# Designing an antibody against the chromophore lyase CpcT

The target is chromophore lyase CpcT/CpeT from Paulinella chromatophora: MSASLSQLVHQLSARFNNQQQAFDNPPLYAHIVVNCRPLVHLLPGSLLIEQSYAMDPLKPYRIRVLRAQTRDEKLIIFSYSLSDEQKYWGSVYEPERMLKIEEKDLQAIEGCNYIVRKKNSNFIGEVEPGCRCLVDRKGVTTYIVSKFELTNKGEMRTLDRGHNPVTHEQLWGSLGGVFEFNRTTDFSKEIPYDWIEEWKK

The starting antibody Fv, with its heavy (H:) and light (L:) chains each numbered sequentially: VH: QVQLVQSGSELKKPGASVKVSCKASGYTFTSYDMNWVRQAPGQGLEWMGWINPRTGDTTYAQGFTGRFVFSLDTSVSTAYLQISSLKAEDTAVYYCAREFWSGYEDFDYWGQGTLVTVSS VL: DIQLTQSPSFLSASVGDRVTITCRASQGIDYYLAWYQQKPGKAPKLLIYDASYLQSGVPSRFSGSGSGTEFTLTISSLQPEDFATYYCQQYNNWPTFGGGTKVEIK

Predicted starting complex, target first:
Amino acid sequence: MSASLSQLVHQLSARFNNQQQAFDNPPLYAHIVVNCRPLVHLLPGSLLIEQSYAMDPLKPYRIRVLRAQTRDEKLIIFSYSLSDEQKYWGSVYEPERMLKIEEKDLQAIEGCNYIVRKKNSNFIGEVEPGCRCLVDRKGVTTYIVSKFELTNKGEMRTLDRGHNPVTHEQLWGSLGGVFEFNRTTDFSKEIPYDWIEEWKK
Amino acid sequence: QVQLVQSGSELKKPGASVKVSCKASGYTFTSYDMNWVRQAPGQGLEWMGWINPRTGDTTYAQGFTGRFVFSLDTSVSTAYLQISSLKAEDTAVYYCAREFWSGYEDFDYWGQGTLVTVSS
Amino acid sequence: DIQLTQSPSFLSASVGDRVTITCRASQGIDYYLAWYQQKPGKAPKLLIYDASYLQSGVPSRFSGSGSGTEFTLTISSLQPEDFATYYCQQYNNWPTFGGGTKVEIK
């Protein structure tokens, strides 16, 4: 399990881009950049993630802190929001600004953790059950069904859907396709060796 | 709109072979694994295995590792099931089914089914 | 392999009834369970995935619950189009299906 946790954090530590998909399939897929980068001064497994449209990389539509851990023999990615999110927009491009994020700035997001399985050489994750990962979109509260796949070749595939919390009907999200990202920048060498040593214990 | 269209029913004698096709449309064929599911007359559903359309890699369920062969033609977004040395107990409806999500075998779209009847 | 036991295997109900179908797994499968509806001569249709999430286009009268080894599908007010056979299916490991529950008009 410790080898899988290390591999998961290594494969997550990258910039991802769906440029090929977006250019080949307009207007079906927005052009998205996902940056996921180690927060080396925080607890082991901590990553800053910023998701943005490629045309507005410094204005992410989502910024979170993730923390990958092993819990009860399962791989879990815990999700945290940041106090005053706009203060940290674009920090994923500026390591000195990332260092200013402190543990006290993190607020656990109830119901939004990812349960991760390793299948063959790929990691497959999905939001924990309970229909409790709530997001407001256009004045409507939905719960998110979110899935991702990471390959050992640097591919990432994602699917996000929003559902009515009472009726469970899908209210938004693609019905026709999965976002397909390629790894464009590798941040895995920034992972502290102290984290790797801690996971071996 | 996602659609899986299978080839028509087949009547075969024991010992013959059959090849069932499943043509996909309305989605990126290489993004989702293709699965095969069998339903004998009056019986429940039985998963036969999957094929990865990106790599051609296959996995066969226990009991389907001999006479059953999955294949693809990605140029026409089509999956195939070939059954050789047909036996009477191979009489069933055969479905292709798309995985809802890669690596999880919950199936969100199914072909209409192909009845294969094997009788002397 | 993980065995799924559905109960009941058959039930008779009237339009408007609340219907509950149970699926029990031989070992823990967390929430990796789907429910399908199959009408005679038709392919199965996915209703519920990951135990409780409603598939797009499925009416809200369908709901799923459970985790671990015991799961339920509920139809809150049975409609004429709901008379069918229902299957549970797990995907914690190699997929296996339950034996089915046939719902018929009373």

Every structure and binding outcome here is a computer prediction rather than a measurement.

1. Would H:F100W + H:W101Y + L:D50K help or hurt the interaction with the target? Neither, really: the prediction is as poor as before. The candidate exchanges aromatic rings in CDR-H3 and reverses a charge in CDR-L2. The antibody finds no reliable placement with or without these substitutions, so there are no contacts to compare, and the starting design stays.

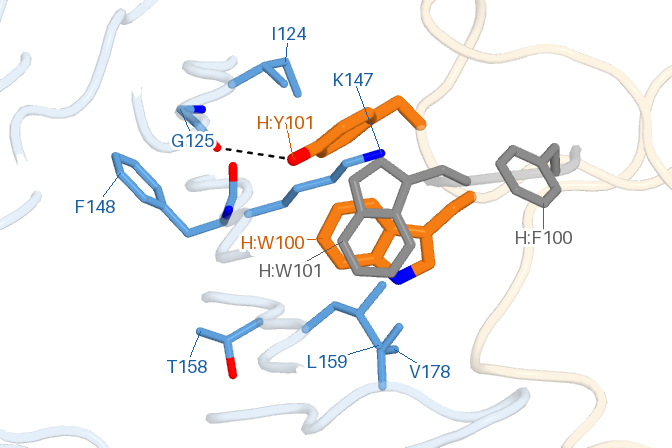
H:W101Y and H:F100W near target K147, F148 and L159, with the old binder laid onto the new pose, old side chains in gray, new ones in orange and target residues in blue. The close-ups each come from a single predicted structure, whose polar contacts are dashed; only those that persist from model to model count as bonds in the text.

2. Is it true that H:S31A + H:W101Q would impair recognition of the target? No, predicted recognition holds at the same poor level. CDR-H1 loses a hydroxyl and CDR-H3 trades a large ring for a polar amide, but where the antibody sits remains uncertain. Neither substitution is kept.

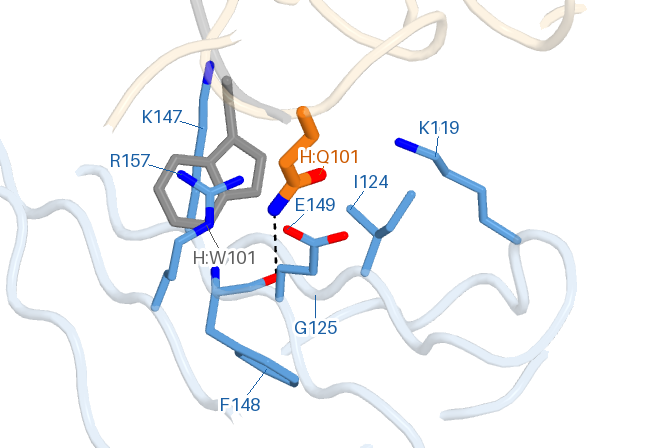
H:W101Q with target I124, K147, F148 and E149.

3. Would the H:G103D + L:Y53T candidate bind less well than the starting design? No, it is predicted to bind better. An acid replaces a flexible glycine in CDR-H3, and a compact threonine replaces a tyrosine in CDR-L2. The pose is still too uncertain for contacts to explain the gain. This becomes the best design so far.

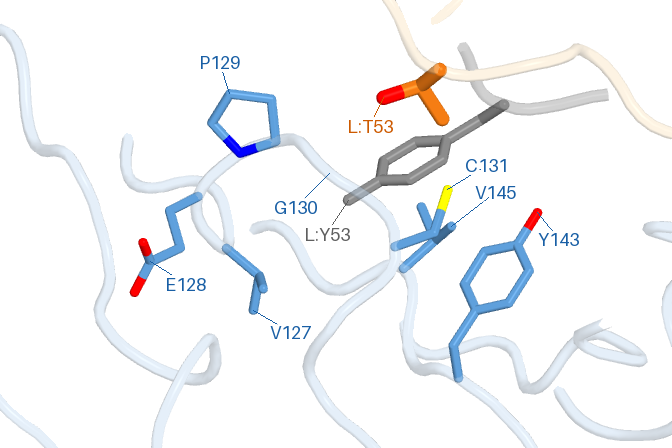
L:Y53T with target E128, P129 and C131.

4. What happens to binding with H:D103G + H:D106Y + L:D50Y? It is predicted to go up, and all three substitutions carry forward. The antibody now has a credible pose, in which L:Y50 rests against target E126 and P129. The restored H:G103 grazes target K119, and H:Y106 just reaches target K147. A ring plausibly suits L:50 because it can lie against proline, whereas aspartate could be repelled by the nearby glutamate. With three aspartates removed together, though, no single substitution can claim the gain.

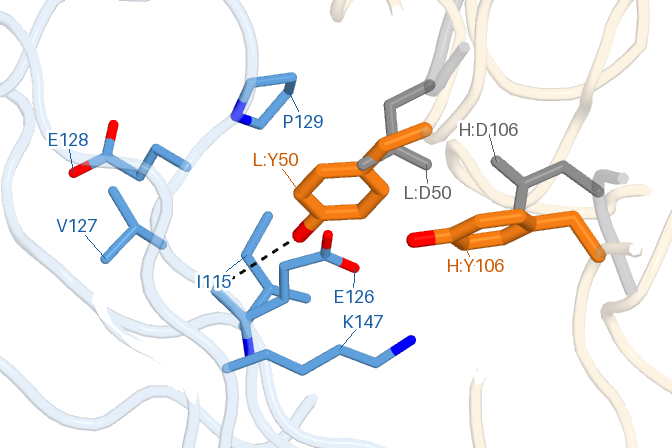
L:D50Y and H:D106Y with target E126, P129 and K147.

5. Is complex formation favored or disfavored by H:F100D + H:Y106D? Disfavored, in the prediction, so the candidate is dropped. In the best design so far, H:F100 lies against target K147 and L159, and H:Y106 brushes the same lysine. With aspartate at both positions, the pose is no longer dependable. Acids might look attractive beside a lysine, but they probably cannot replace a ring's cover for leucine and for the lysine's hydrocarbon stem.

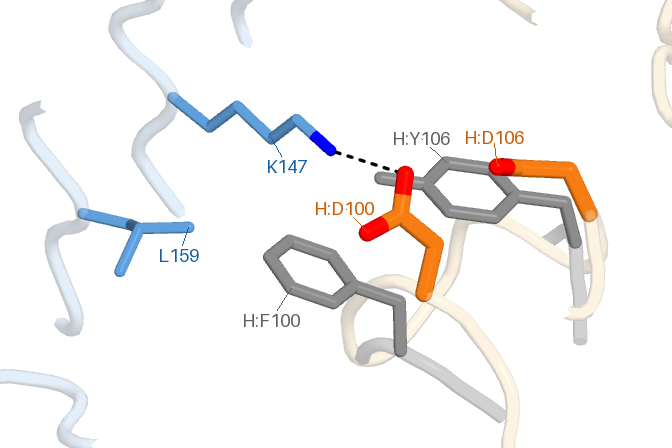
H:F100D and H:Y106D with target K147 and L159.

6. Would swapping the best design so far for the H:S31R + H:Y104T candidate improve it? No, the prediction is probably a setback, and the swap is not made. H:R31 forms a salt bridge with target E180, where serine made a hydrogen bond. H:T104 gives up tyrosine's packing against target K119, and its backbone hydrogen bond moves from that residue to target R117. Nearby, H:E99 gains a salt bridge to target K119, but H:E105 loses its bridges to target R117 and K147, and H:F100 comes off that K147. The losses along CDR-H3 may outweigh the new charge pairs.

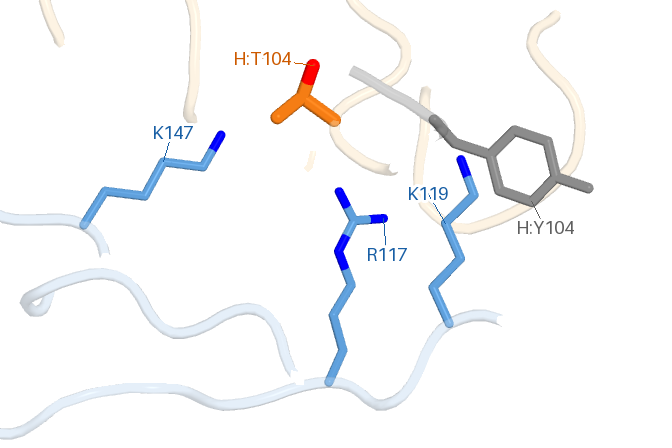
H:Y104T with target R117, K119 and K147.

7. Would L:Y32H + L:Y50H help or hurt the interaction? Hurt, according to the prediction, so both tyrosines stay. L:Y32 in CDR-L1 leans on target R117, while L:Y50 covers target E126 and P129. With histidines, the antibody cannot be placed reliably. The smaller, more polar rings may offer too little packing surface, although either substitution could be mainly responsible.

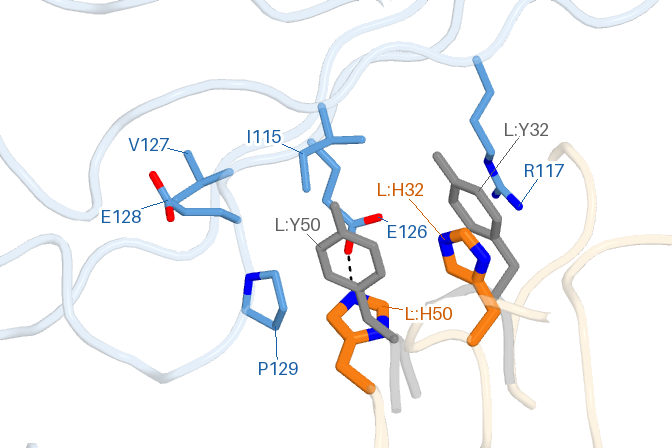
L:Y50H and L:Y32H with target R117, E126 and P129.

8. Is it true that H:E99G + H:S102P + H:Y106E would impair recognition? No, predicted recognition improves greatly, making this the best design so far. H:E106 forms a salt bridge with target K147, which tyrosine only brushed. H:P102 gives up serine's hydrogen bond to target E149 for a glancing contact, and H:99 has no lasting contact before or after. The pose also shifts: H:W101 stops packing against target F148, E149 and R157, while H:S31, H:R54 and H:F100 settle against target V178, R157 and F148, respectively. Both the new charge pair and a reshaped CDR-H3 could contribute.

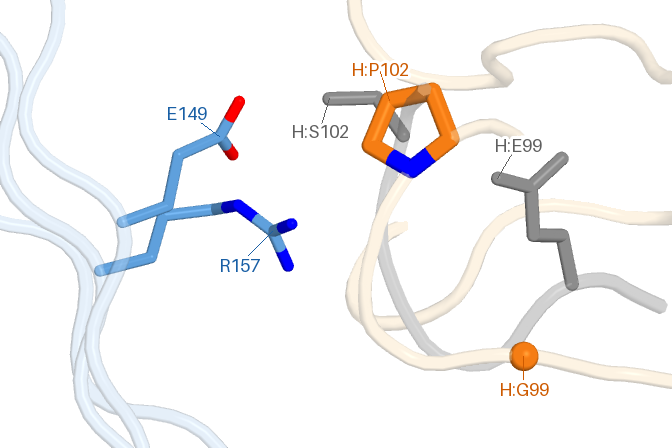
H:S102P and H:E99G with target E149 and R157.

9. Would the H:G99H + H:P102S candidate bind less well than the best design so far? Yes, it is predicted to bind far less well, and it is set aside. H:S102 makes hydrogen bonds to target N122 and E149, where proline only skimmed E149, and H:H99, like glycine, has no stable partner on the target. But the pose moves again, returning H:W101 to target F148, E149 and R157 and pulling H:S31 and H:Y32 off target V178. Extra hydrogen bonds seem to matter less than how the loops sit, and a side chain at H:99 may disturb that indirectly.

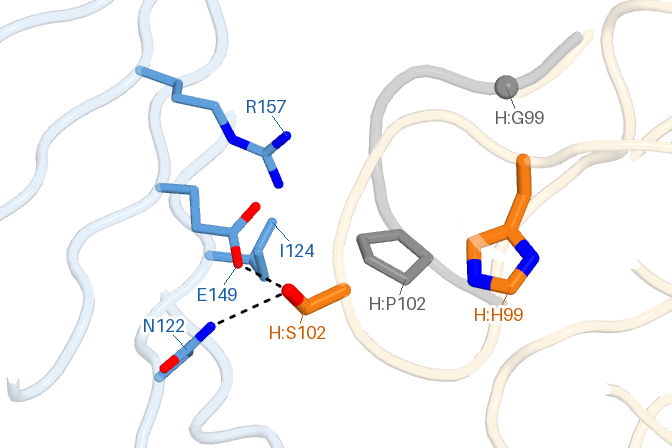
H:P102S and H:G99H with target N122, E149 and R157.

10. What happens to binding with H:S31E + H:F100Y + L:Y31M? It is predicted to fall sharply, and nothing is kept. Beforehand, H:S31 and H:F100 both touch target V178 and make backbone hydrogen bonds to target R157. H:F100 also nestles against target K147, F148 and L159, and L:Y31 lies on target P129. Afterward there is no trustworthy pose. An added charge or hydroxyl may fit poorly beside the valine and leucine, or the lost light-chain ring may be to blame.

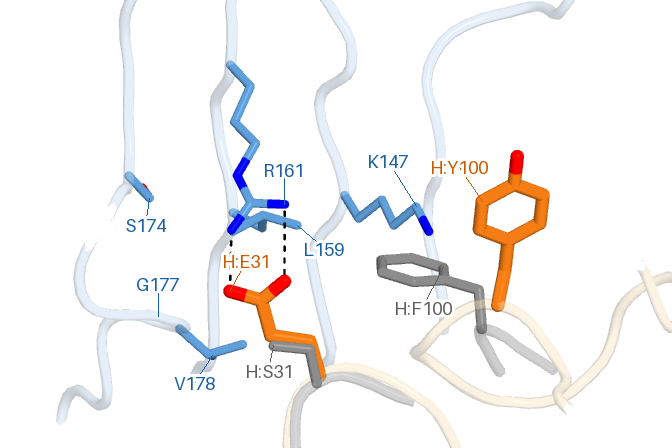
H:F100Y and H:S31E near target K147, L159 and V178, with the old binder laid onto the new pose.

11. Is complex formation favored or disfavored by H:P102G? Slightly favored, in the prediction, and the glycine joins the best design so far. Proline's faint contact with target E149 disappears, and glycine makes no steady contact of its own, but H:E105 now packs against target K147. This lone substitution accounts for the small gain, perhaps because a more flexible backbone lets its neighbors settle.

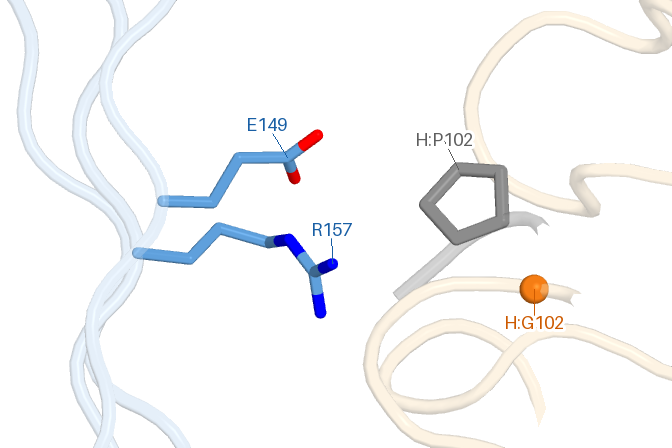
H:P102G with target E149 and R157.

12. Would moving to the H:W101Y + H:G102S + H:Y109S candidate improve on the best design so far? No, it is predicted to be a sideways step, and it is not adopted. H:W101 lies against target I124, G125, E126 and K147 and hydrogen-bonds to the backbone of target F148. Tyrosine keeps the I124 and K147 contacts, adds target E149 and bonds to the G125 backbone, apparently a fair substitute. H:102 and H:109 have no steady contacts either way, and L:N92 loses its backbone hydrogen bond to target R117 with no evident net cost.

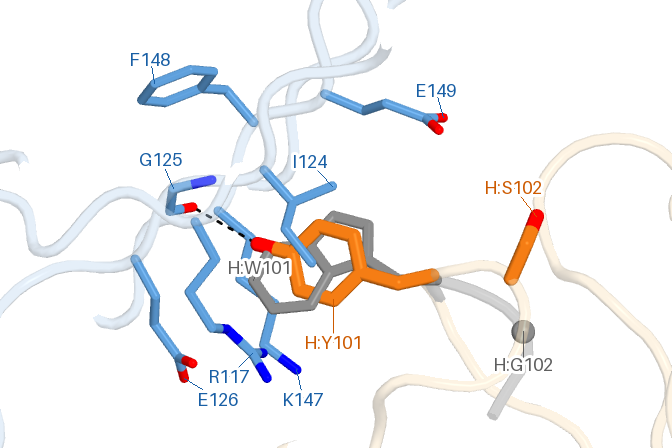
H:W101Y and H:G102S with target I124, G125, K147 and E149.

13. Would H:W101Y + L:W94H help or hurt the interaction? Neither, really: predicted binding is about the same, and the best design so far stands. This time H:Y101 keeps tryptophan's contact with target I124 but turns toward target N122 and E149, hydrogen-bonding to N122 and the backbone of target K119. L:94 in CDR-L3 stays uninvolved. H:E105 gains a salt bridge to target R117 but also nears the like charge of target E126, while H:Y104 leaves target I124 and L:N92 loses its bond to target R117. The gains and losses appear to cancel.

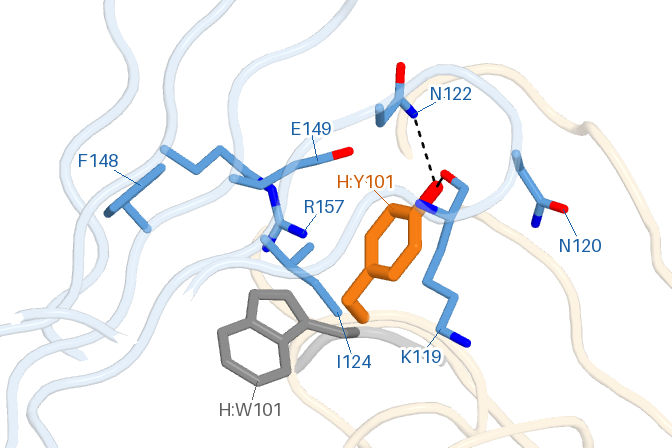
H:W101Y with target K119, N122, I124 and E149.

14. Is it true that H:E105Y + H:Y109S would impair recognition? No, predicted recognition stays about level, and the substitutions are not carried forward. H:Y105 loses glutamate's salt bridge to target K147 but still lies against it, adding packing with target I124 and a hydrogen bond to the backbone of target G125. H:W101 slides from target G125 and E126 toward target K119 and N122. H:R54 gains a salt bridge to target E149, H:T28 loses its hydrogen bond to target Y29, and H:109 still has no steady contact. The new contacts seem to offset the lost ones.

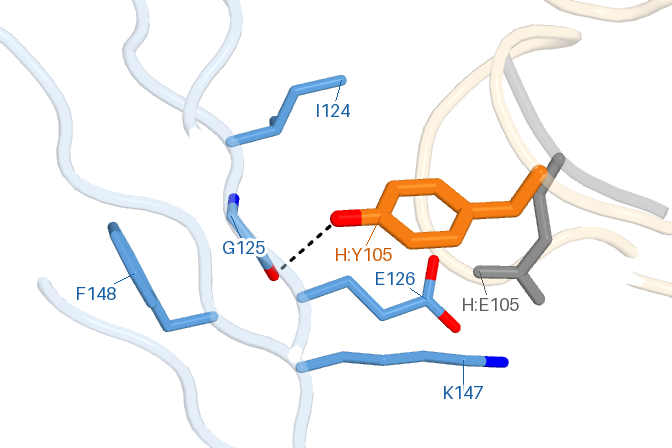
H:E105Y with target I124, G125 and K147.

The best design overall is candidate 11, predicted to bind far better than the start and with a confidently modelled interface. It carries H:E99G + H:S102G + H:D106E + L:D50Y + L:Y53T.

Its sequence: VH: QVQLVQSGSELKKPGASVKVSCKASGYTFTSYDMNWVRQAPGQGLEWMGWINPRTGDTTYAQGFTGRFVFSLDTSVSTAYLQISSLKAEDTAVYYCARGFWGGYEEFDYWGQGTLVTVSS VL: DIQLTQSPSFLSASVGDRVTITCRASQGIDYYLAWYQQKPGKAPKLLIYYASTLQSGVPSRFSGSGSGTEFTLTISSLQPEDFATYYCQQYNNWPTFGGGTKVEIK

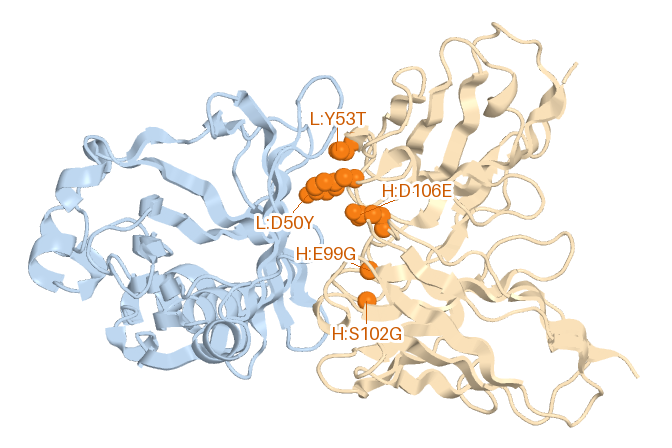
The whole final complex, with the target in pale blue, the binder in pale orange and side chains that differ from the start as orange spheres.

What does this target want from a binder? The predictions favor a CDR-H3 that lays aromatic rings across the target's strands: H:F100 against target K147, R157, L159 and V178, tryptophan or tyrosine at H:101 against target I124, and H:Y104 against target K119. Glutamates at H:105 and H:106 pair with target K147, though tyrosine appears to serve about as well at H:105. The favored design has glycines at H:99 and H:102, probably for the loop shape they allow, and a small serine at H:31 beside target V178.

On the light chain, the predictions favor tyrosines at L:31 and L:50 around target P129, and at L:32 against target R117, with a compact L:T53 beside target C131. They argue against aspartates at H:100 and H:106, histidines at L:32 and L:50, and probably bulk at H:99, a long charged side chain at H:31 or tyrosine at H:100. Each of these warnings comes from combined substitutions, so the blame on any one position remains an inference.